Changing an antibody at its interface with BamE

The target is the outer membrane protein assembly factor BamE from Desulfosediminicola: MKIYPLIGFDDIQFGYTRTQVQDILGDPSFSEIIEFPDGGSTDSWIYEDSGIELNFDSEEKFRLTRITFSSENAQFEGVCVIGKSEKELLQKFPQLFLDESADEFGKSYEYPEKEASFWFVDGKVANFTLFVPFDDSGKNIIWPK

The starting binder is an antibody Fv: VH: QVQLVQSGAELKKPGSSVKVSCKASGYTLNSFIINWVKQAPGQGLEWIGRILASRGRIHYNQDFKDKATLTVDKSTNTAYMELSSLRSEDTAVYYCARQNENGAFDWGQGTLVTVSS VL: DIQMTQSPSTLSASVGDRVTITCKASENIVISVSWYQQKPGKAPKLLIYGADNLETGVPSRFSGSGSGTDFTLTISSLQPDDFATYYCGQNYKRPLTFGQGTKVEVK

In silico complex, binder last:
């Protein structure tokens, strides 16, 4: 599996519709539409065997906007990061920013130039998420093409 | 290698404003993170804030939130810092610094801003 | 805010001396510390990043160590070019903060 920050992974890209993803990956193991408090929703697709979660936001016409990896084999920039301690992660990626808005249940680091975040559970990286980038205004998504 | 070239020294009166430029050169950046740091005469280093050009995010030191305004022009690879309502205590060398791939700073040459009555 | 406390503030040394400068963070910053050298009238220059990584082009007599709250910059054999002021800086939490500086001067 090849992971491409800002773009997607393998043959999947940000901006793909649910139908386009289904045609490539097949049906997810589980899916759920989750409503946001501020309005809008996301359709969350989970592929358990590959450790992948896909999010299709209603405000973007259910196009793919987030991809989360949890498999120990997933490589971020060529490095298997799942299971690394905070020190080990920062030794590989010293440019990461601590997400100071993280709640008291865990830590999150971000890689702003790659639009990625790393979530810790019990002192180890549990998953990392790729986000579709926004333009300088923060209003418009920059879709890969 | 990326180089940061800052605009020249400024002599300003109290109450005016100044806009310092910081041009990145050496190769094309798809995005860059520019920090601004103040060094008053004979003093240490004080972080003003940073601008994350790829995401349009700005992080200010709370002490500078009402003093400094950070912007970037990606078409020219130039970052700007504007200081408003200048006072004598704003006299300092101001550095821009690119956050490099190792999370550390590569510094511009500095811009002296002198505020005299 | 994370306070970075350097020791000593001023250090008198001779060429050939082993110089040790310490930096103590007010809270755990893992390894998110860098060391900078500054000469009068010049911009700071990066020496060490991520606590112990030597920046490309920096002489091997410079080294860094530490994690958590206690960090050290070492110059194994001081050279004439090394008389300068040294700063540690943390990038773990906002606001980013620096130590007050250590001036290394000729004895």
């Amino acid at each position: 599996m090849k992971i491409y920050p800002l773009i997607g992974f393998d043959d999947i890209q940000f901006g793909y519709t649910r139908t386009q993803v289904q045609d490539i990956l097949g049906d997810p193991s589980f899916s759920e539409i989750i409503e946001f408090p501020d309005g809008g929703s996301t359709d969350s697709w989970i592929y358990e065997d590959s450790g992948i979660e896909l999010n299709f936001d209603s405000e973007e016409k259910f196009r793919l906007t987030r991809i989360t990896f949890s498999s120990e084999n997933a490589q971020f920039e060529g490095v298997c990061v799942i299971g690394k301690s905070e020190k080990e992660l920062l030794q590989k990626f010293p440019q990461l920013f601590l997400d100071e808005s993280a709640d008291e249940f865990g830590k999150s680091y971000e890689y702003p130039e790659k639009e990625a975040s790393f979530w810790f559970v019990d002192g180890k990286v549990a998953n990392f998420t790729l986000f579709v980038p926004f333009d300088d205004s923060g209003k418009n998504i920059i879709w890969p093409k | 290698q990326v180089q940061l070239v800052q605009s020249g020294a400024e002599l300003k009166k109290p109450g005016s404003s100044v806009k310092v430029s910081c041009k990145a050169s050496g190769y094309t950046l798809n995005s860059f993170i520019i920090n601004w740091v103040k060094q008053a005469p004979g003093q240490g280093l004080e972080w003003i804030g940073r601008i994350l050009a790829s995401r349009g995010r700005i992080h200010y030191n709370q002490d500078f939130k009402d003093k400094a305004t950070l912007t970037v022009d990606k078409s020219t690879n130039t970052a700007y810092m504007e200081l408003s309502s200048l006072r004598s205590e704003d006299t300092a060398v101001y550095y821009c610094a690119r956050q490099n791939e190792n999370g550390a700073f590569d510094w511009g040459q500095g811009t002296l801003v002198t505020v005299s009555s | 805010d994370i306070q970075m406390t350097q020791s000593p503030s001023t250090l008198s040394a001779s060429v050939g001396d082993r110089v040790t400068i310490t930096c103590k963070a007010s809270e755990n910053i893992v390894i998110s510390v860098s060391w900078y050298q500054q000469k009068p009238g010049k911009a700071p220059k990066l020496l060490i990043y991520g606590a112990d990584n030597l920046e490309t082009g920096v002489p091997s007599r410079f080294s860094g160590s530490g994690s958590g709250t206690d960090f050290t910059l070492t110059i194994s054999s001081l050279q004439p070019d090394d008389f300068a002021t040294y700063y540690c800086g943390q990038n773990y939490k906002r606001p980013l903060t620096f130590g007050q500086g250590t001036k290394v001067e000729v004895k």

Numbering runs sequentially along each chain. Binder residues are marked heavy or light; all others belong to BamE. Every structure and binding outcome here comes from computation, not experiment.

At the start, light Val30 and Ile31 rest on the helix around Lys87 and Leu90, while light CDR3 meets the loop carrying Leu98 and Glu100. Heavy Ile33 and Leu52 cover Glu113 and Pro112, and heavy Arg55, Arg57 and Lys74 form salt bridges with Glu115, Glu110 and Asp136. Each step is compared with the template, the best design so far.

Is it true that heavy L52I with light Y92D would leave binding unaffected? Result: no, predicted binding drops sharply, and the template stays. Heavy Ile52 still meets Pro112. Light Asp92 hydrogen bonds to Tyr109 and the Leu98 backbone, but gives up tyrosine's packing on Leu98 and its bond to Lys107. A small charged group may suit this greasy spot poorly, though the heavy change could also contribute.

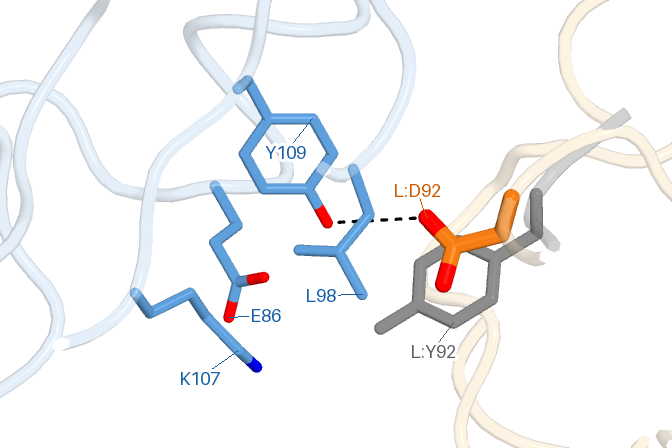
Light Y92D near Leu98, Lys107 and Tyr109, with the old side chain gray, the new one orange and target residues blue. Dashes in these pictures mark polar contacts in a single prediction; the discussion ignores those that don't recur across predictions.

Are heavy I33F, light Y92H and light K93R together beneficial, detrimental or neutral? Result: beneficial in the prediction, and this becomes the template. Heavy Phe33 extends from Glu113 onto Pro112, and heavy Arg55 gains hydrogen bonds to their backbone. Light His92 keeps the Leu98 packing and trades the Lys107 bond for contact with Tyr109 and the Leu98 backbone. Light Arg93 holds Leu98 but releases Glu100. Rings stack well on proline and tyrosine, a plausible source of the shared gain.

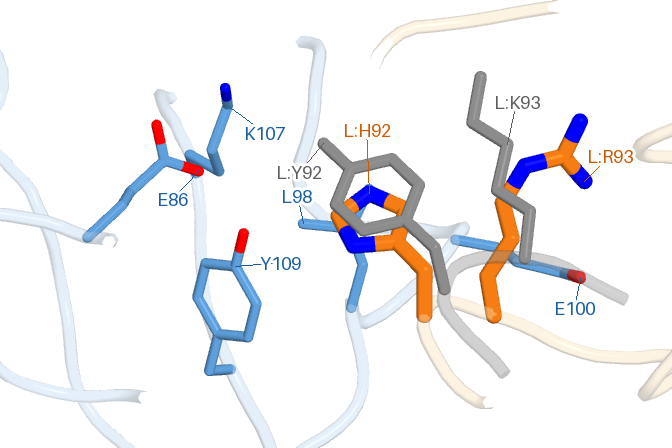
Light Y92H and K93R beside Leu98, Glu100 and Tyr109.

Do heavy S31D and G56Q disrupt association? Result: no, modelled association is essentially unaffected, and neither is kept. Heavy Asp31 only grazes Glu113, as serine does. Heavy Gln56 reaches Asp136, but this added contact at the rim seems to be worth little.

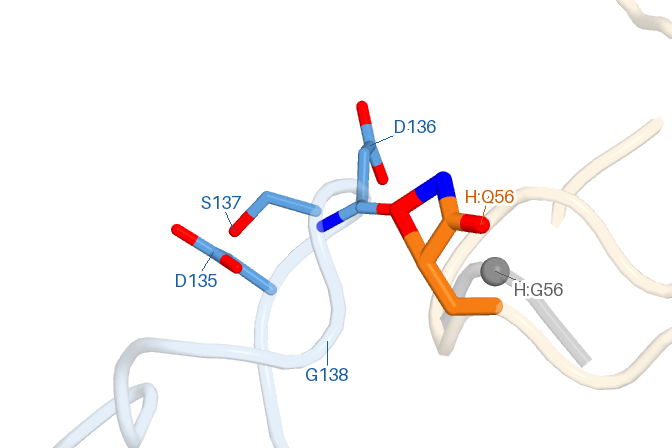
Heavy G56Q beside Asp135 and Asp136.

Would heavy S54A, N102T and G103T with light N91G leave binding as it is? Result: no, it is predicted to drop, so the template holds. The three heavy positions hardly touch BamE before or after. Light Gly91, having no side chain, loses asparagine's hydrogen bond to the Pro94 backbone, the most visible candidate for the cost.

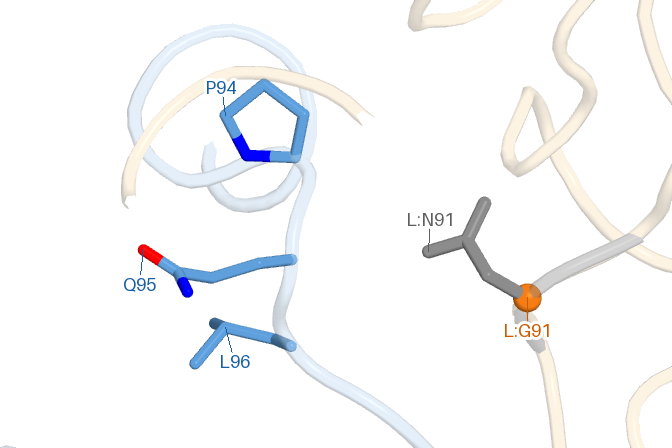
Light N91G beside Pro94, Gln95 and Leu96.

Which label fits heavy R55N and G103A with light R93K: beneficial, detrimental or neutral? Result: neutral by computation, and the template is unchanged. The short heavy Asn55 loses the Glu115 salt bridge and the backbone bonds to Pro112 and Glu113. Heavy Ala103 settles against Pro94 and Gln95, and light Lys93 stays on Leu98. Either the new packing compensates, or arginine's bonds matter less than they appear to.

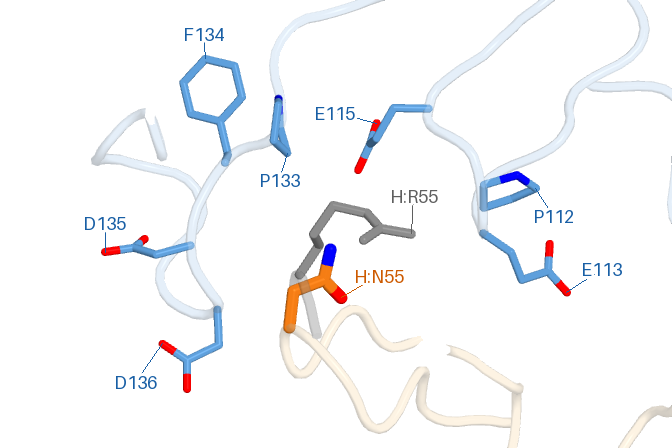
Heavy R55N near Pro112, Glu113 and Glu115.

Is association disrupted by heavy F33Q and G103F with light S32I? Result: yes, severely in the model, and all three are dropped. Heavy Gln33 loses the ring's packing on Pro112 and Glu113, and heavy Leu52 slips off Glu113. Heavy Phe103 gains contact with Pro94 and Gln95, and light Ile32 with Leu90. The missing ring may be responsible, or the added bulk may shift the fit.

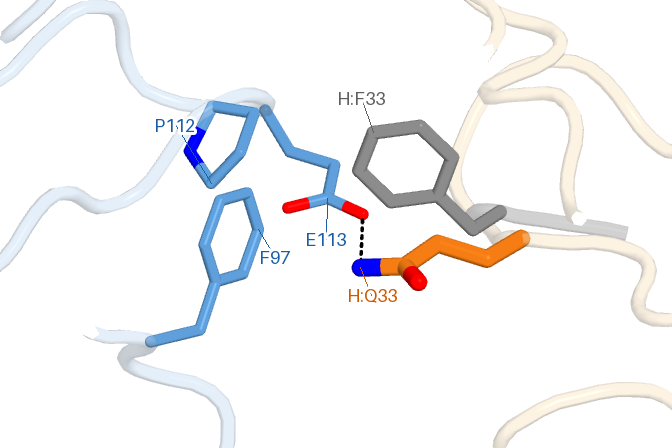
Heavy F33Q near Phe97, Pro112 and Glu113.

Is it true that heavy R57K with light S32A, H92L and R94L would leave binding unaffected? Result: yes, the prediction is about the same, and we keep the template. Heavy Lys57 preserves the salt bridge arginine now makes with Glu115. Light Leu92 retains Tyr109 and the Leu98 backbone bond, so a ring seems optional here. Light Leu94 finds Phe97, while light Ala32 leaves Leu90 and heavy Glu101 loses its backbone bond to Gln95.

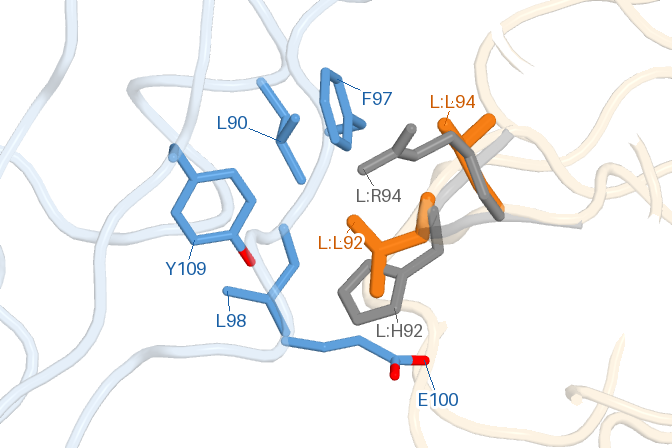
Light H92L and R94L around Phe97, Leu98 and Tyr109.

Are light N91R, R93K and R94L beneficial, detrimental or neutral? Result: strongly detrimental to predicted binding, so the template stands. Light Arg91 bonds to the backbone of Gln95 as well as Pro94, yet light Lys93 loosens from Leu98 and light Leu94 misses Phe97. Those last two changes have appeared in neutral steps, which suggests that the long arginine crowds the loop.

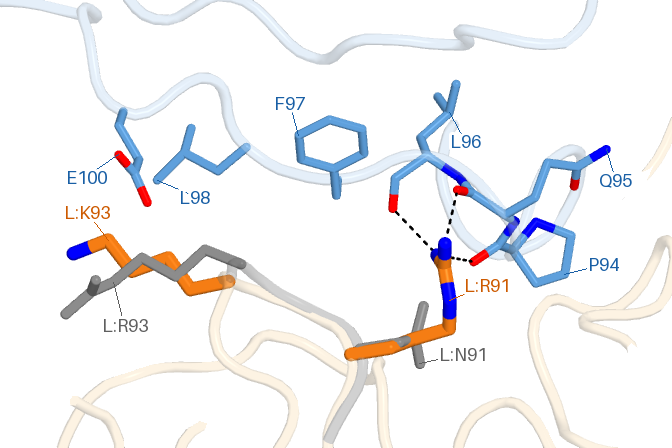
Light N91R and R93K along the stretch from Pro94 to Leu98.

Do heavy R55K and R57T with light S32D and R93K disrupt association? Result: yes, predicted association is far poorer, and nothing carries forward. No reliable bound arrangement emerges, so contacts cannot explain it. Both arginines facing Glu115 are replaced and an acid enters near Leu90, and either might hurt.

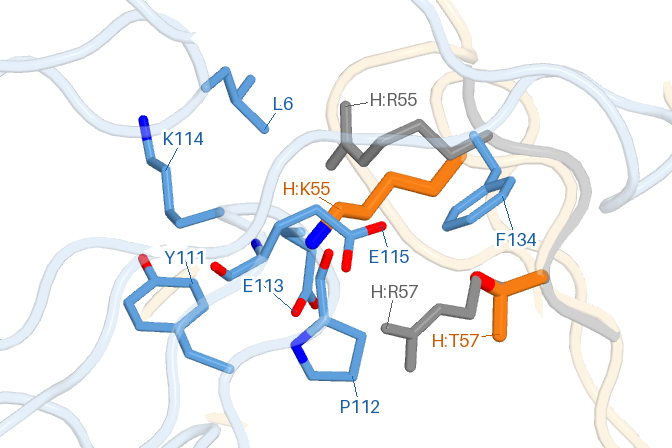
Heavy R55K and R57T, laid onto the template's pose, near Pro112, Glu113 and Glu115.

Would binding be indifferent to heavy L52R and G56Y? Result: no, it is expected to fall, and the template remains. Heavy Arg52 swaps leucine's packing on Glu113 for a Glu115 salt bridge and a bond to the Pro112 backbone. Heavy Phe33 also loses Glu113, while heavy Tyr56 merely brushes Asp135 and Asp136. Extra charge pairing apparently does not repay the lost fit.

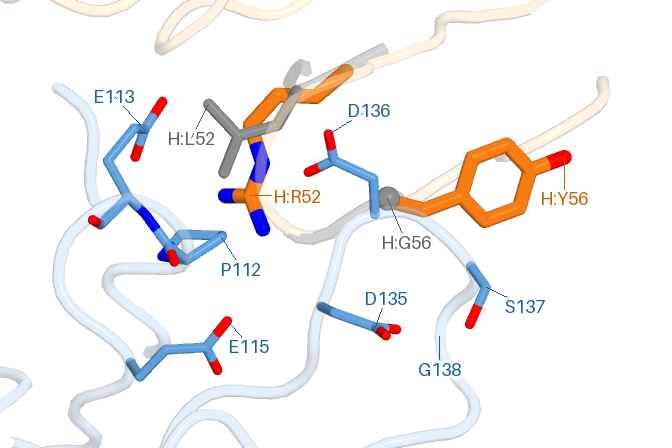
Heavy L52R and G56Y near Pro112, Glu115 and Asp136.

How should we label heavy S31L, R55K and R57A: beneficial, detrimental or neutral? Result: detrimental in the model, and they are set aside. Heavy Lys55 keeps the Glu115 salt bridge but not the backbone bonds, heavy Ala57 loses its bridge, and heavy Leu31 stays marginal. Heavy Phe33 again leaves Glu113. Since lysine is tolerated at heavy 57, a positive charge there may matter.

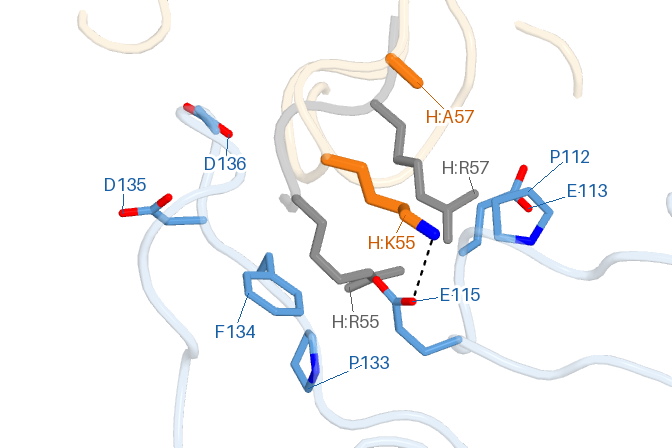
Heavy R55K and R57A near Pro112, Glu113 and Glu115.

Do heavy S54R and G56E interfere with association? Result: yes, computed association weakens, and the template stays. Both previously peripheral positions engage: heavy Arg54 pairs with Glu115, and heavy Glu56 meets Asp136. But heavy Arg54 simply takes over the Pro112 and Glu113 backbone bonds from heavy Arg55, and placing one acid beside another may carry a penalty.

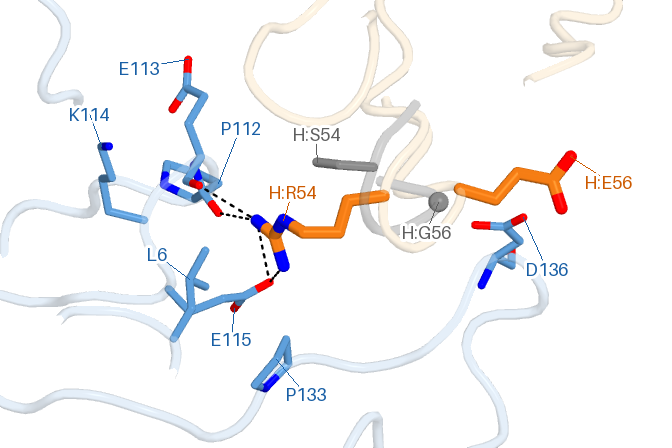
Heavy S54R and G56E near Glu113, Glu115 and Asp136.

Is it true that heavy L52Y with light V30L would leave binding unaffected? Result: no, predicted binding falls steeply, and neither is kept. Heavy Tyr52 still lies on Glu113, but heavy Arg55 loses its backbone bonds. Light Leu30 keeps Glu86 and Leu90 while losing Lys87, and light His92 stops packing on Leu98. Either larger side chain could be unsettling a close fit.

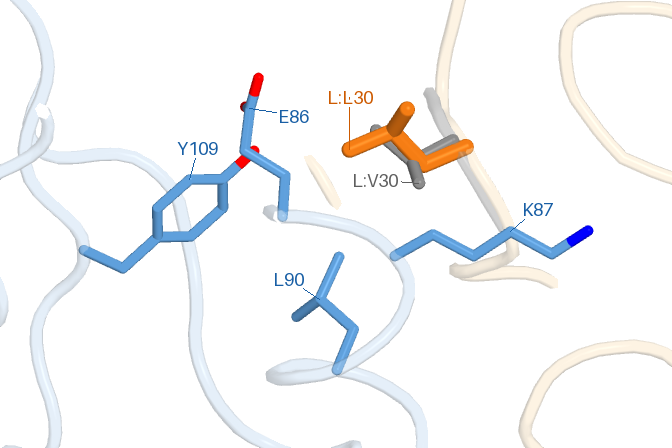
Light V30L against Glu86, Lys87 and Leu90.

Are heavy N30A and light R94L beneficial, detrimental or neutral? Result: beneficial by prediction, giving a new template. Heavy 30 has no lasting contact in either form. Light Leu94 packs on Phe97, which arginine only skims, and a hydrocarbon side chain suits that aromatic face. The gain comes despite heavy Arg55 losing its Glu115 salt bridge. Leucine is the likelier contributor, though its earlier appearances bring no overall improvement.

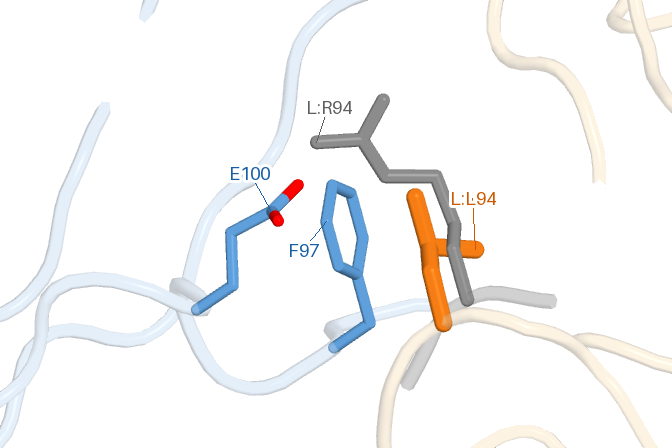
Light R94L beside Phe97 and Glu100.

Do heavy S31D, S54A and N100M with light I29V disrupt association? Result: no, modelled association is promoted, and all four join the template. The heavy residues remain at the fringe, near Glu113, Phe134 and Gln95 respectively, and light Val29 makes no stable contact. Heavy Glu101 exchanges its backbone bond to Gln95 for packing. These contacts do not explain the gain.

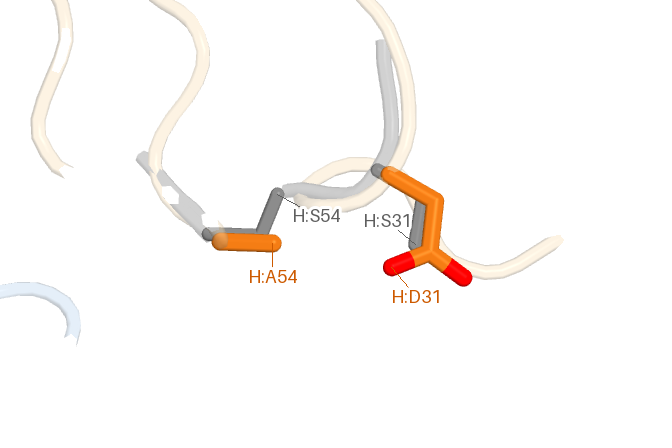
Heavy S54A and S31D, with no target residue close enough to draw.

Would heavy L52F and M100N with light H92Y leave binding untouched? Result: no, a large drop is predicted, and the template holds. Heavy Phe52 keeps Glu113 but loses Pro112. Heavy Asn100 adds a backbone bond to Gln95, light Tyr92 bonds to Tyr109, and heavy Arg55 regains its salt bridge, all without rescue. As the other two changes restore starting residues, suspicion falls mainly on the ring at heavy 52.

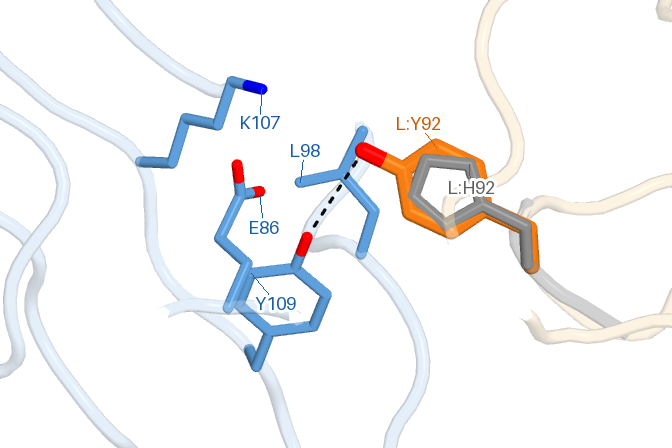
Light H92Y beside Leu98, Lys107 and Tyr109.

Which label suits heavy R50Y and L52Y: beneficial, detrimental or neutral? Result: heavily detrimental in the prediction, so both are dropped. Heavy Tyr50 loses arginine's faint contact with Phe97, and heavy Tyr52 gives up Pro112. Again an aromatic residue seems to fit less well than leucine.

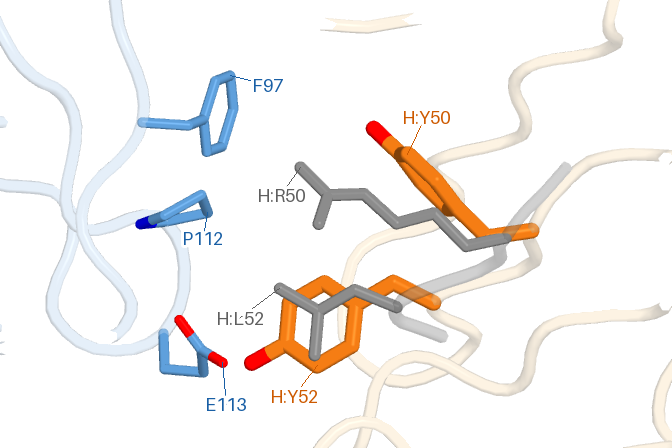
Heavy L52Y and R50Y near Phe97, Pro112 and Glu113.

The best design carries heavy N30A, S31D, I33F, S54A and N100M with light I29V, Y92H, K93R and R94L. It has a confidently modelled interface and is predicted to bind far better than the start.

Its sequence is: VH: QVQLVQSGAELKKPGSSVKVSCKASGYTLADFFINWVKQAPGQGLEWIGRILAARGRIHYNQDFKDKATLTVDKSTNTAYMELSSLRSEDTAVYYCARQMENGAFDWGQGTLVTVSS VL: DIQMTQSPSTLSASVGDRVTITCKASENVVISVSWYQQKPGKAPKLLIYGADNLETGVPSRFSGSGSGTDFTLTISSLQPDDFATYYCGQNHRLPLTFGQGTKVEVK

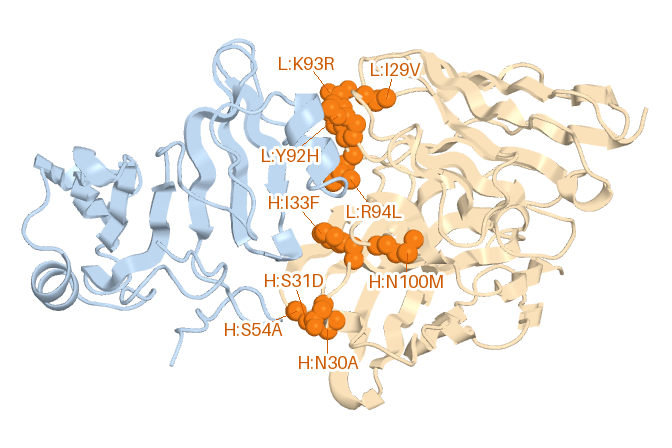
The final complex, with BamE pale blue, the binder pale orange and side chains that differ from the start as orange spheres.

What, then, does BamE want? The predictions favor close packing on Pro112 and Glu113 from a ring at heavy 33 and leucine at heavy 52. On the light chain they favor compact Asn91 bonded to the Pro94 backbone, histidine or perhaps leucine at 92 by Leu98 and Tyr109, Leu94 on Phe97, and Val30 and Ile31 on the helix. A positive residue at heavy 57 suits Glu115, heavy Lys74 pairs with Asp136, and heavy Arg55 appears more negotiable.

The predictions disfavor variants that replace heavy Leu52, put glutamine at heavy 33, remove the charge at heavy 57, put glycine or arginine at light 91, or add acids at light 32 or 92. Because the changes always come in groups, each preference is an inference. Overall, the models favor preserving a snug fit over collecting extra salt bridges and hydrogen bonds.